# Fitting a nanobody to a Crp/Fnr family regulator

How do you cover an oily patch of protein that is ringed with both positive and negative charges? That is the problem posed by this site on a bacterial Crp/Fnr family transcriptional regulator. The structures and outcomes here are all computed, and no assay decides any verdict.

The target: MTEQDLLLQKFGREFIKGTILFKEGDTQSKEMYVIHKGKVKISKNIGDKETVLANFGPGEFFGEMATLSNMPRSATAEVIEDSLMLVIDPKTFETMIKNNNEVALRMIKKLADRLQETDKRIEILMIKDSNSRVIHTLERLIELEGVEKNNGFVVNITLNELYDKAGVNVEHAAEIIEKLQKAKIIEISDKEIFVASKDKLKQFLEFLILREQFGDLD

The starting nanobody: QVQLQESGGGLVQAGGSLRLSCAASGRTRRLDDMGWFRQAPGKEREFVATIRWFNGKTYYTDSVKGRFTISRDNAKNTVYLQMNSLKPDDTAVYYCAAASNIFVVGERPGDSDYWGQGTQVTVSS

This is the structural model for those sequences.
Amino acid sequence: MTEQDLLLQKFGREFIKGTILFKEGDTQSKEMYVIHKGKVKISKNIGDKETVLANFGPGEFFGEMATLSNMPRSATAEVIEDSLMLVIDPKTFETMIKNNNEVALRMIKKLADRLQETDKRIEILMIKDSNSRVIHTLERLIELEGVEKNNGFVVNITLNELYDKAGVNVEHAAEIIEKLQKAKIIEISDKEIFVASKDKLKQFLEFLILREQFGDLD
Amino acid sequence: QVQLQESGGGLVQAGGSLRLSCAASGRTRRLDDMGWFRQAPGKEREFVATIRWFNGKTYYTDSVKGRFTISRDNAKNTVYLQMNSLKPDDTAVYYCAAASNIFVVGERPGDSDYWGQGTQVTVSS
Repeated sequence: MTEQDLLLQKFGREFIKGTILFKEGDTQSKEMYVIHKGKVKISKNIGDKETVLANFGPGEFFGEMATLSNMPRSATAEVIEDSLMLVIDPKTFETMIKNNNEVALRMIKKLADRLQETDKRIEILMIKDSNSRVIHTLERLIELEGVEKNNGFVVNITLNELYDKAGVNVEHAAEIIEKLQKAKIIEISDKEIFVASKDKLKQFLEFLILREQFGDLD
Repeated sequence: QVQLQESGGGLVQAGGSLRLSCAASGRTRRLDDMGWFRQAPGKEREFVATIRWFNGKTYYTDSVKGRFTISRDNAKNTVYLQMNSLKPDDTAVYYCAAASNIFVVGERPGDSDYWGQGTQVTVSS
């Protein structure tokens, strides 16, 4: 029996799709979750619109802010695929840290990585040109989660999700997507974007920068 | 989410060397450990070696200590297993494996969340 099997035996719980684990503003639940199987959506209402902050899958953790700092839940967590997760309350977490400080160091590393990604997203969102934001966002997705295929990369994202991450609407982004497809730099399906060449994507971004400086070049 | 691809297997004479490679792609930043398991015919899959993603610490099963070296190239998201002084008993399918659980801190990374397809290593006498 492996260490992971023992952890799942002691702390593992199954959750069906549609389960709400906690809601934004909840002050009573403090558990953190580590996903072994499944998928969880983290969202927040901004205005009257649900905004998805993250989708977490196997090996990822969430809910830690309430566990670590006794803060209200900052977002709503919904199970969107049947899941098996470790459920760790604050006392259990403290015990795990005391028994092996490598857990804390790994968590610090993962939180630092999330902070760095948030900083990069802020940097992208500050870019004035919406087409450049789309390309920069796609480059970051390749770096973060791109799966190598046929000398290119597949990212598991829809166009609408890409537009949301880049802070653009369909009207502003449709032209750049069409140009990238015509140049055979990307191929789009329902839930995936294939990028044939990172170098060509970067070169196209440099072309957009020059066009911005000197206007439209026919 | 994470895809692992092994290479470098083959046939080698006893006392020889091989270097296995495992390239990871996808959400590799979520990984805490990468390593190698092996399965000889008629036997259960067994742990060989692992490297901690965070600090580079390495762990080995006793039968390969001093002969095998695990290492990583962060820029390529690739883990290597240098196998020296190979013995017929090392003959197995070698699997690259990766784990993503911050609470799994022992030598064995918990039967790993992600597996490669395996690469055959055959050591002839």

Numbering runs sequentially along each chain, not by an antibody scheme. The nanobody's binding loops are CDR1, CDR2 and CDR3. Each mutant is made from the best design so far, the incumbent, and compared with it.

## The CDR2 and CDR3 surface

Is R52P+F103I predicted to strengthen or weaken the complex?

Result: It weakens the predicted complex greatly, and the starting design stays. Originally, R52 in CDR2 forms a salt bridge with target E102, while F103 in CDR3 nestles among hydrophobic target residues including V34, I88, F93 and M96. The mutant cannot be placed reliably on the target, so its contacts are unknown. Proline removes a charge and restricts the backbone, while isoleucine removes a ring; either could be responsible.

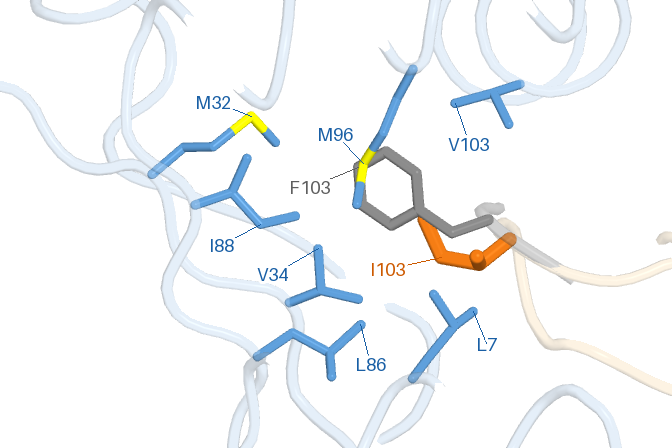
F103I among target residues including V34, I88 and M96, with the old side chain gray, the new one orange and the target blue. Dashes in these pictures mark polar contacts in a single prediction; the text goes by what most predictions agree on, which may be fewer bonds.

Does D113R compromise predicted binding?

Result: No, it stays about the same, and the incumbent remains. Binder D113 only grazes target Q4 and H36. Arginine hydrogen-bonds to the target's H36 backbone and rests against its P58, but these extra contacts bring no clear advantage.

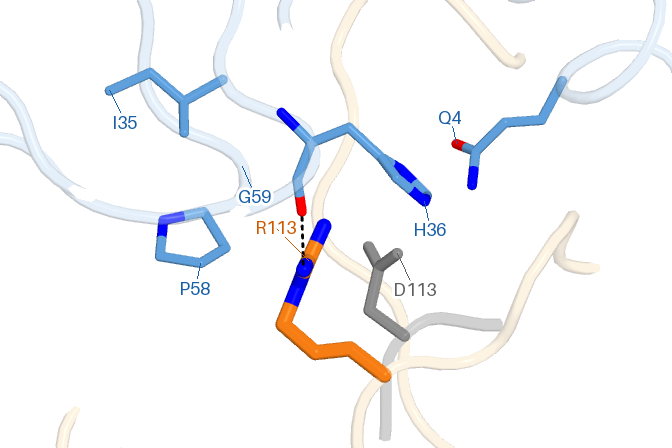
D113R beside target Q4, H36 and P58.

Does I102V improve modelled binding?

Result: No, it is roughly neutral, so I102 stays. Valine is one carbon smaller, yet it touches the same target residues: F61, R106, M107 and K110. Nearby, binder S100 gains hydrogen bonds to target G59 and K110. Either branched hydrophobic side chain seems to suit position 102.

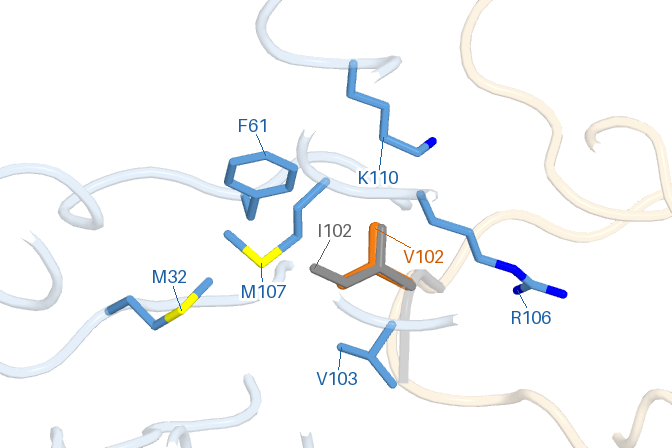
I102V with target F61, R106, M107 and K110.

## CDR1 at the charged rim

What is the predicted effect of R30S on binding?

Result: Positive, and this mutant becomes the incumbent. Binder R30 lies against target E60 and forms a salt bridge with it. Serine gives that up but keeps the backbone hydrogen bond to target K110, while binder S25 gains a hydrogen bond to the backbone of target E148. A small, neutral side chain may let the loop settle in a way that outweighs the lost charge pair.

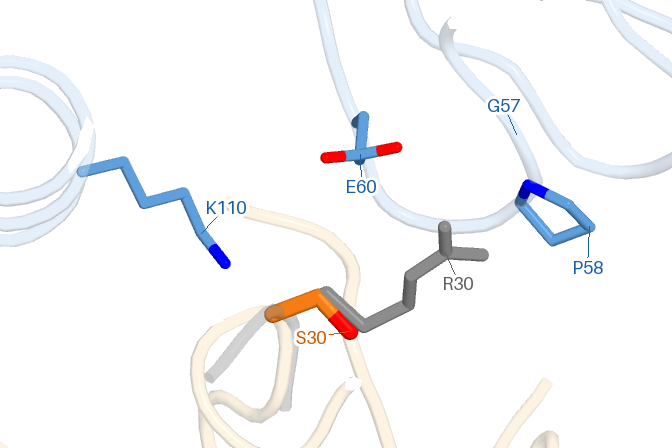
R30S near target P58, E60 and K110.

## The CDR3 tip and its neighbors

Is F103L expected to strengthen or weaken the complex?

Result: Neither, and F103 is retained. Leucine still reaches target I88, M96 and V103, but loses the ring's contacts with M32, V34 and F93. The hydrophobic patch apparently does not require an aromatic partner.

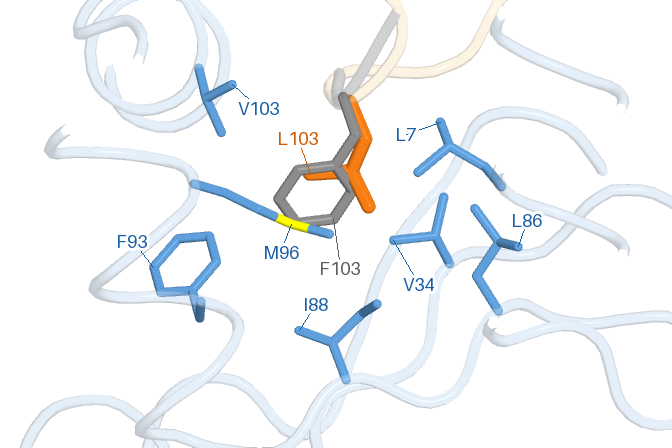
F103L among target V34, I88, F93, M96 and V103.

Does S100E+V105I compromise computed binding?

Result: Yes, and the pair is discarded. Glutamate presses against target P58 and G59, which serine only brushes. Isoleucine keeps valine's backbone hydrogen bond to target E3 and its contact with E102, but loses N100. Binder F103 also parts from target M32. Extra bulk may shift the loop, though neither replacement can be blamed alone.

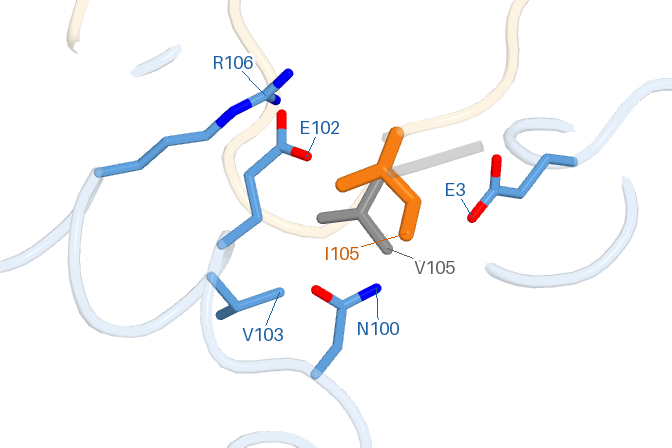
V105I beside target E3, N100 and E102.

Does F54I+A99Q improve predicted binding?

Result: Yes, and both replacements join R30S in the incumbent. Binder F54 lies on target E102, L105 and R106; isoleucine trades E102 for K109, farther along the same helix. At position 99, alanine has no steady target contact, and glutamine only skims target Q4 and R106.

Target R106 also gains a salt bridge with binder D32 and a hydrogen bond with the backbone of binder I102. Fuller engagement of that arginine may explain the gain, but the credit belongs to the pair.

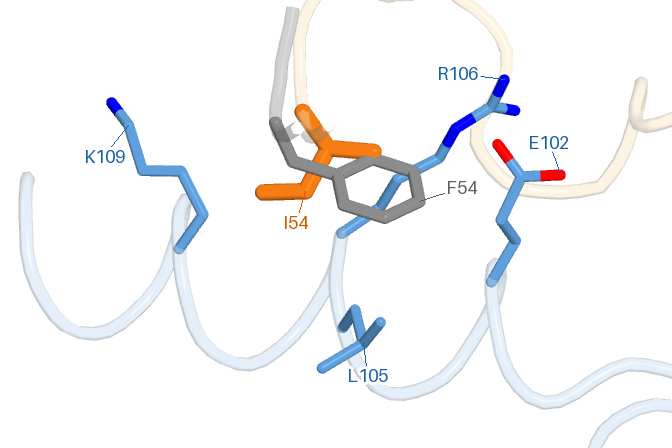
F54I alongside target E102, L105, R106 and K109.

What is the effect of S30D+S100D on modelled binding?

Result: Negative, so both serines stay. Binder D30 keeps the backbone hydrogen bond to target K110 but brings a negative charge close to target E60. Binder D100 meets target G59 more fully than serine does and adds its own backbone hydrogen bond to K110. Repulsion from E60 is a plausible cost, although an acid at position 100 also features in the unfavorable S100E+V105I pair.

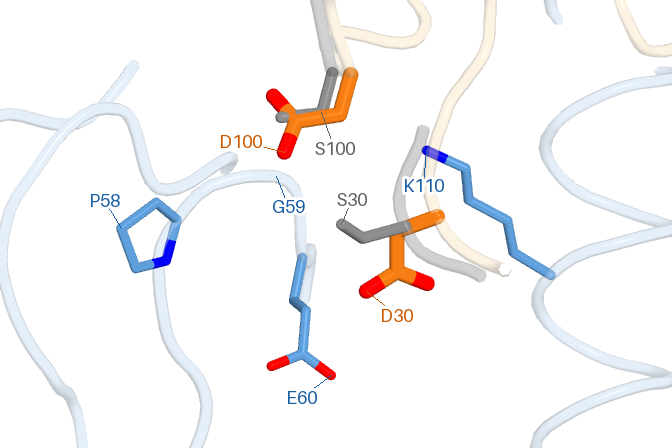
S30D+S100D with target P58, G59, E60 and K110.

Does N101G strengthen or weaken the predicted complex?

Result: It weakens it sharply, and N101 stays. The asparagine side chain hydrogen-bonds to target Q4; glycine retains only the backbone bond to target R106. Other links vanish too, including backbone hydrogen bonds from binder I102 to target R106 and from binder V105 to target E3. Asparagine may help hold CDR3 in a shape that flexible glycine cannot maintain.

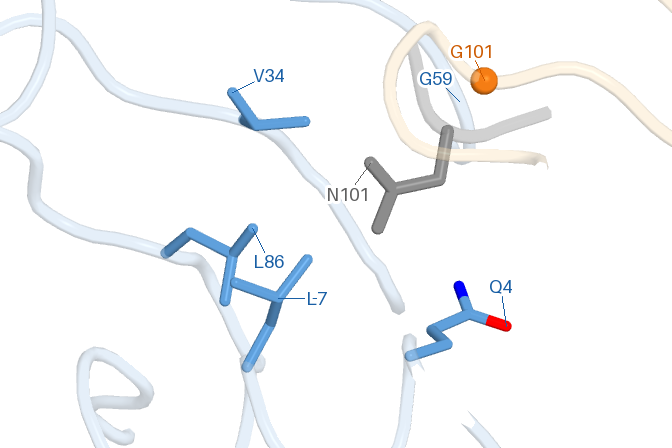
N101G near target Q4, L7, V34 and G59.

Is I102A expected to compromise binding?

Result: Yes, and the incumbent holds. Alanine still touches target R106 and K110, but loses F61, M107 and the backbone hydrogen bond to R106. Since valine keeps the hydrophobic contacts and is tolerated, this position seems to need more nonpolar bulk than a lone methyl group offers.

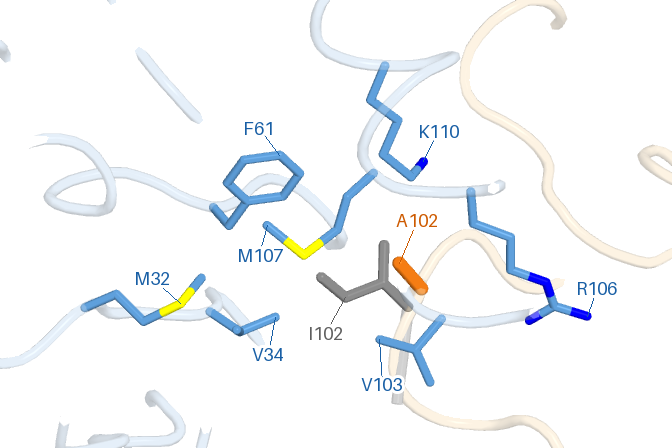
I102A with target F61, R106, M107 and K110.

## CDR2 against the helix

Does R52Y improve computed binding?

Result: No, it makes it worse, and R52 is kept. Tyrosine still leans on target E102 but cannot reproduce arginine's salt bridge. Binder D33 also loses its salt bridge with target R106. These charge pairs appear to matter more than relieving the repulsion between binder R52 and target R106.

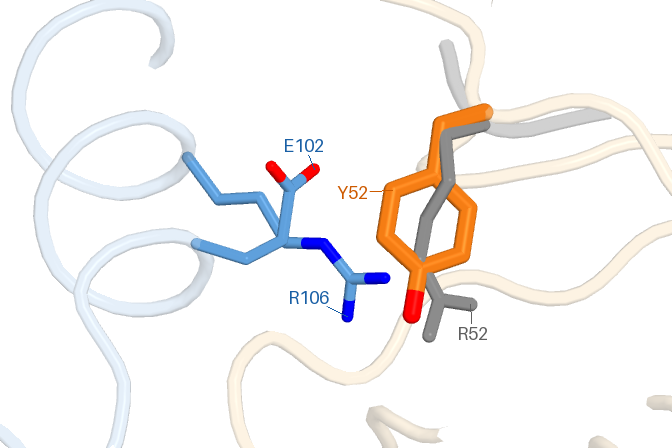
R52Y beside target E102 and R106.

## CDR3 and the target's N-terminus

What is the predicted effect of D111T on binding?

Result: Positive, and T111 enters the incumbent. Both side chains rest against target T2, so the contacts do not explain the gain. In the starting complex, binder D111 sits near target D5, which suggests that removing a negative charge may ease some repulsion.

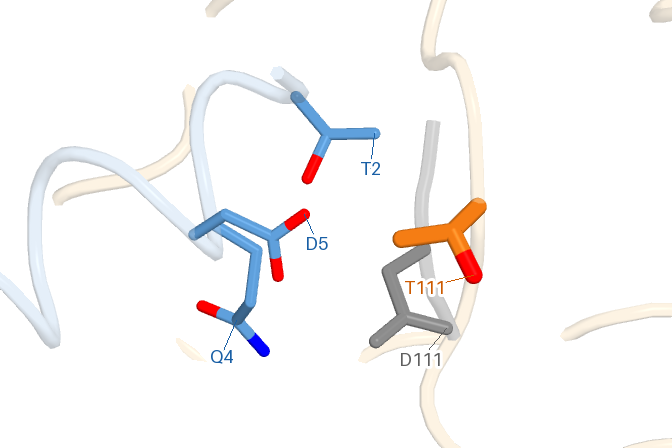
D111T near target T2, Q4 and D5.

Does G110I strengthen or weaken the modelled complex?

Result: It weakens it, so G110 stays. Both residues make only glancing contact with target T2. Elsewhere, binder T111 picks up target Q4 and binder S30 loses target G59, which offers no clear explanation. The loop may need a backbone shape that is easier for glycine to adopt.

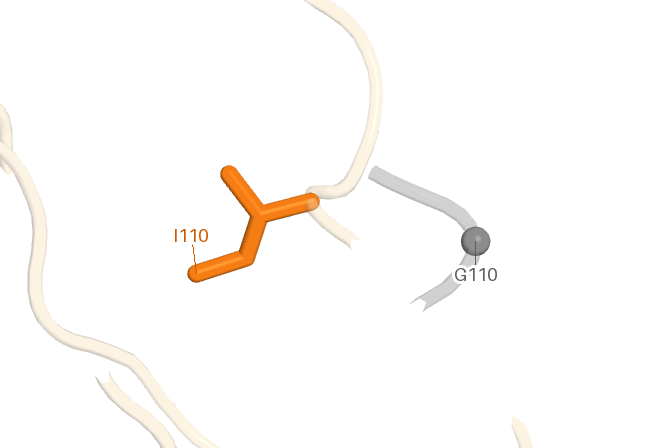
G110I with the old binder laid onto the new pose, and no target residue close enough to draw.

Does V105P compromise predicted binding?

Result: Yes, severely, and the incumbent stands. Binder V105 touches target N100 and makes a backbone hydrogen bond to target E3, whereas the mutant has no trustworthy bound arrangement. Proline lacks a backbone NH and restricts the chain's angles, so it may both break that bond and distort the loop.

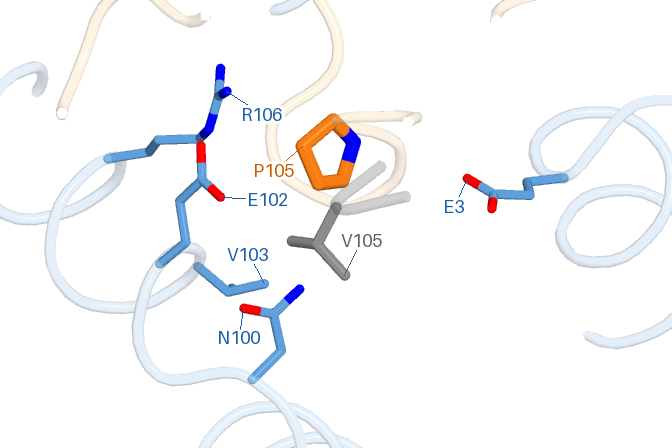
V105P with target E3, N100, E102 and R106.

## The whole interface

The best design carries R30S+F54I+A99Q+D111T. It is predicted to bind far better than the start, with a confidently modelled interface.

Its sequence: QVQLQESGGGLVQAGGSLRLSCAASGRTRSLDDMGWFRQAPGKEREFVATIRWINGKTYYTDSVKGRFTISRDNAKNTVYLQMNSLKPDDTAVYYCAAQSNIFVVGERPGTSDYWGQGTQVTVSS

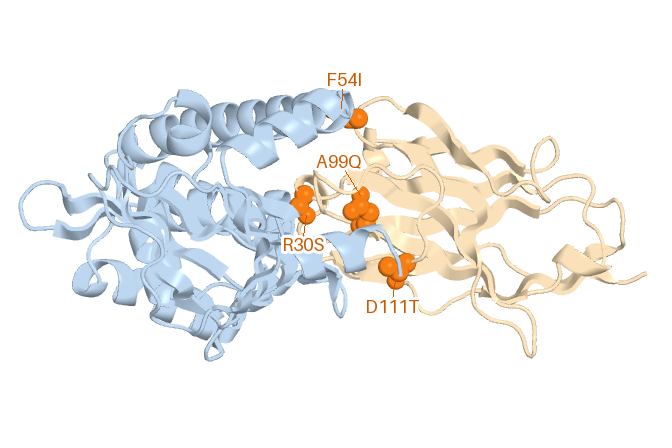
The final complex, with the target pale blue, the binder pale orange and side chains that differ from the start as orange spheres.

The predictions favor a hydrophobic CDR3 tip held in place by hydrogen bonds. Binder position 102 takes isoleucine or valine against target F61 and M107, and position 103 takes phenylalanine or leucine against target I88 and M96. Around them, binder N101 bonds to target Q4, and the backbone of binder V105 and G106 bonds to target E3.

At the rim, they favor complementary charges: binder R52 for target E102, binder D32 and D33 for target R106, and binder R27 for target E60 and E145, though only R52 is tested by replacement. Small, neutral polar residues suit binder positions 30 and 111, and I54 with Q99 is favored as a pair.

On the binder, the predictions argue against glycine at 101, alanine at 102, proline at 105, tyrosine at 52 and isoleucine at 110. Acids at 30 and 100 also look unpromising, though that evidence comes only from paired replacements.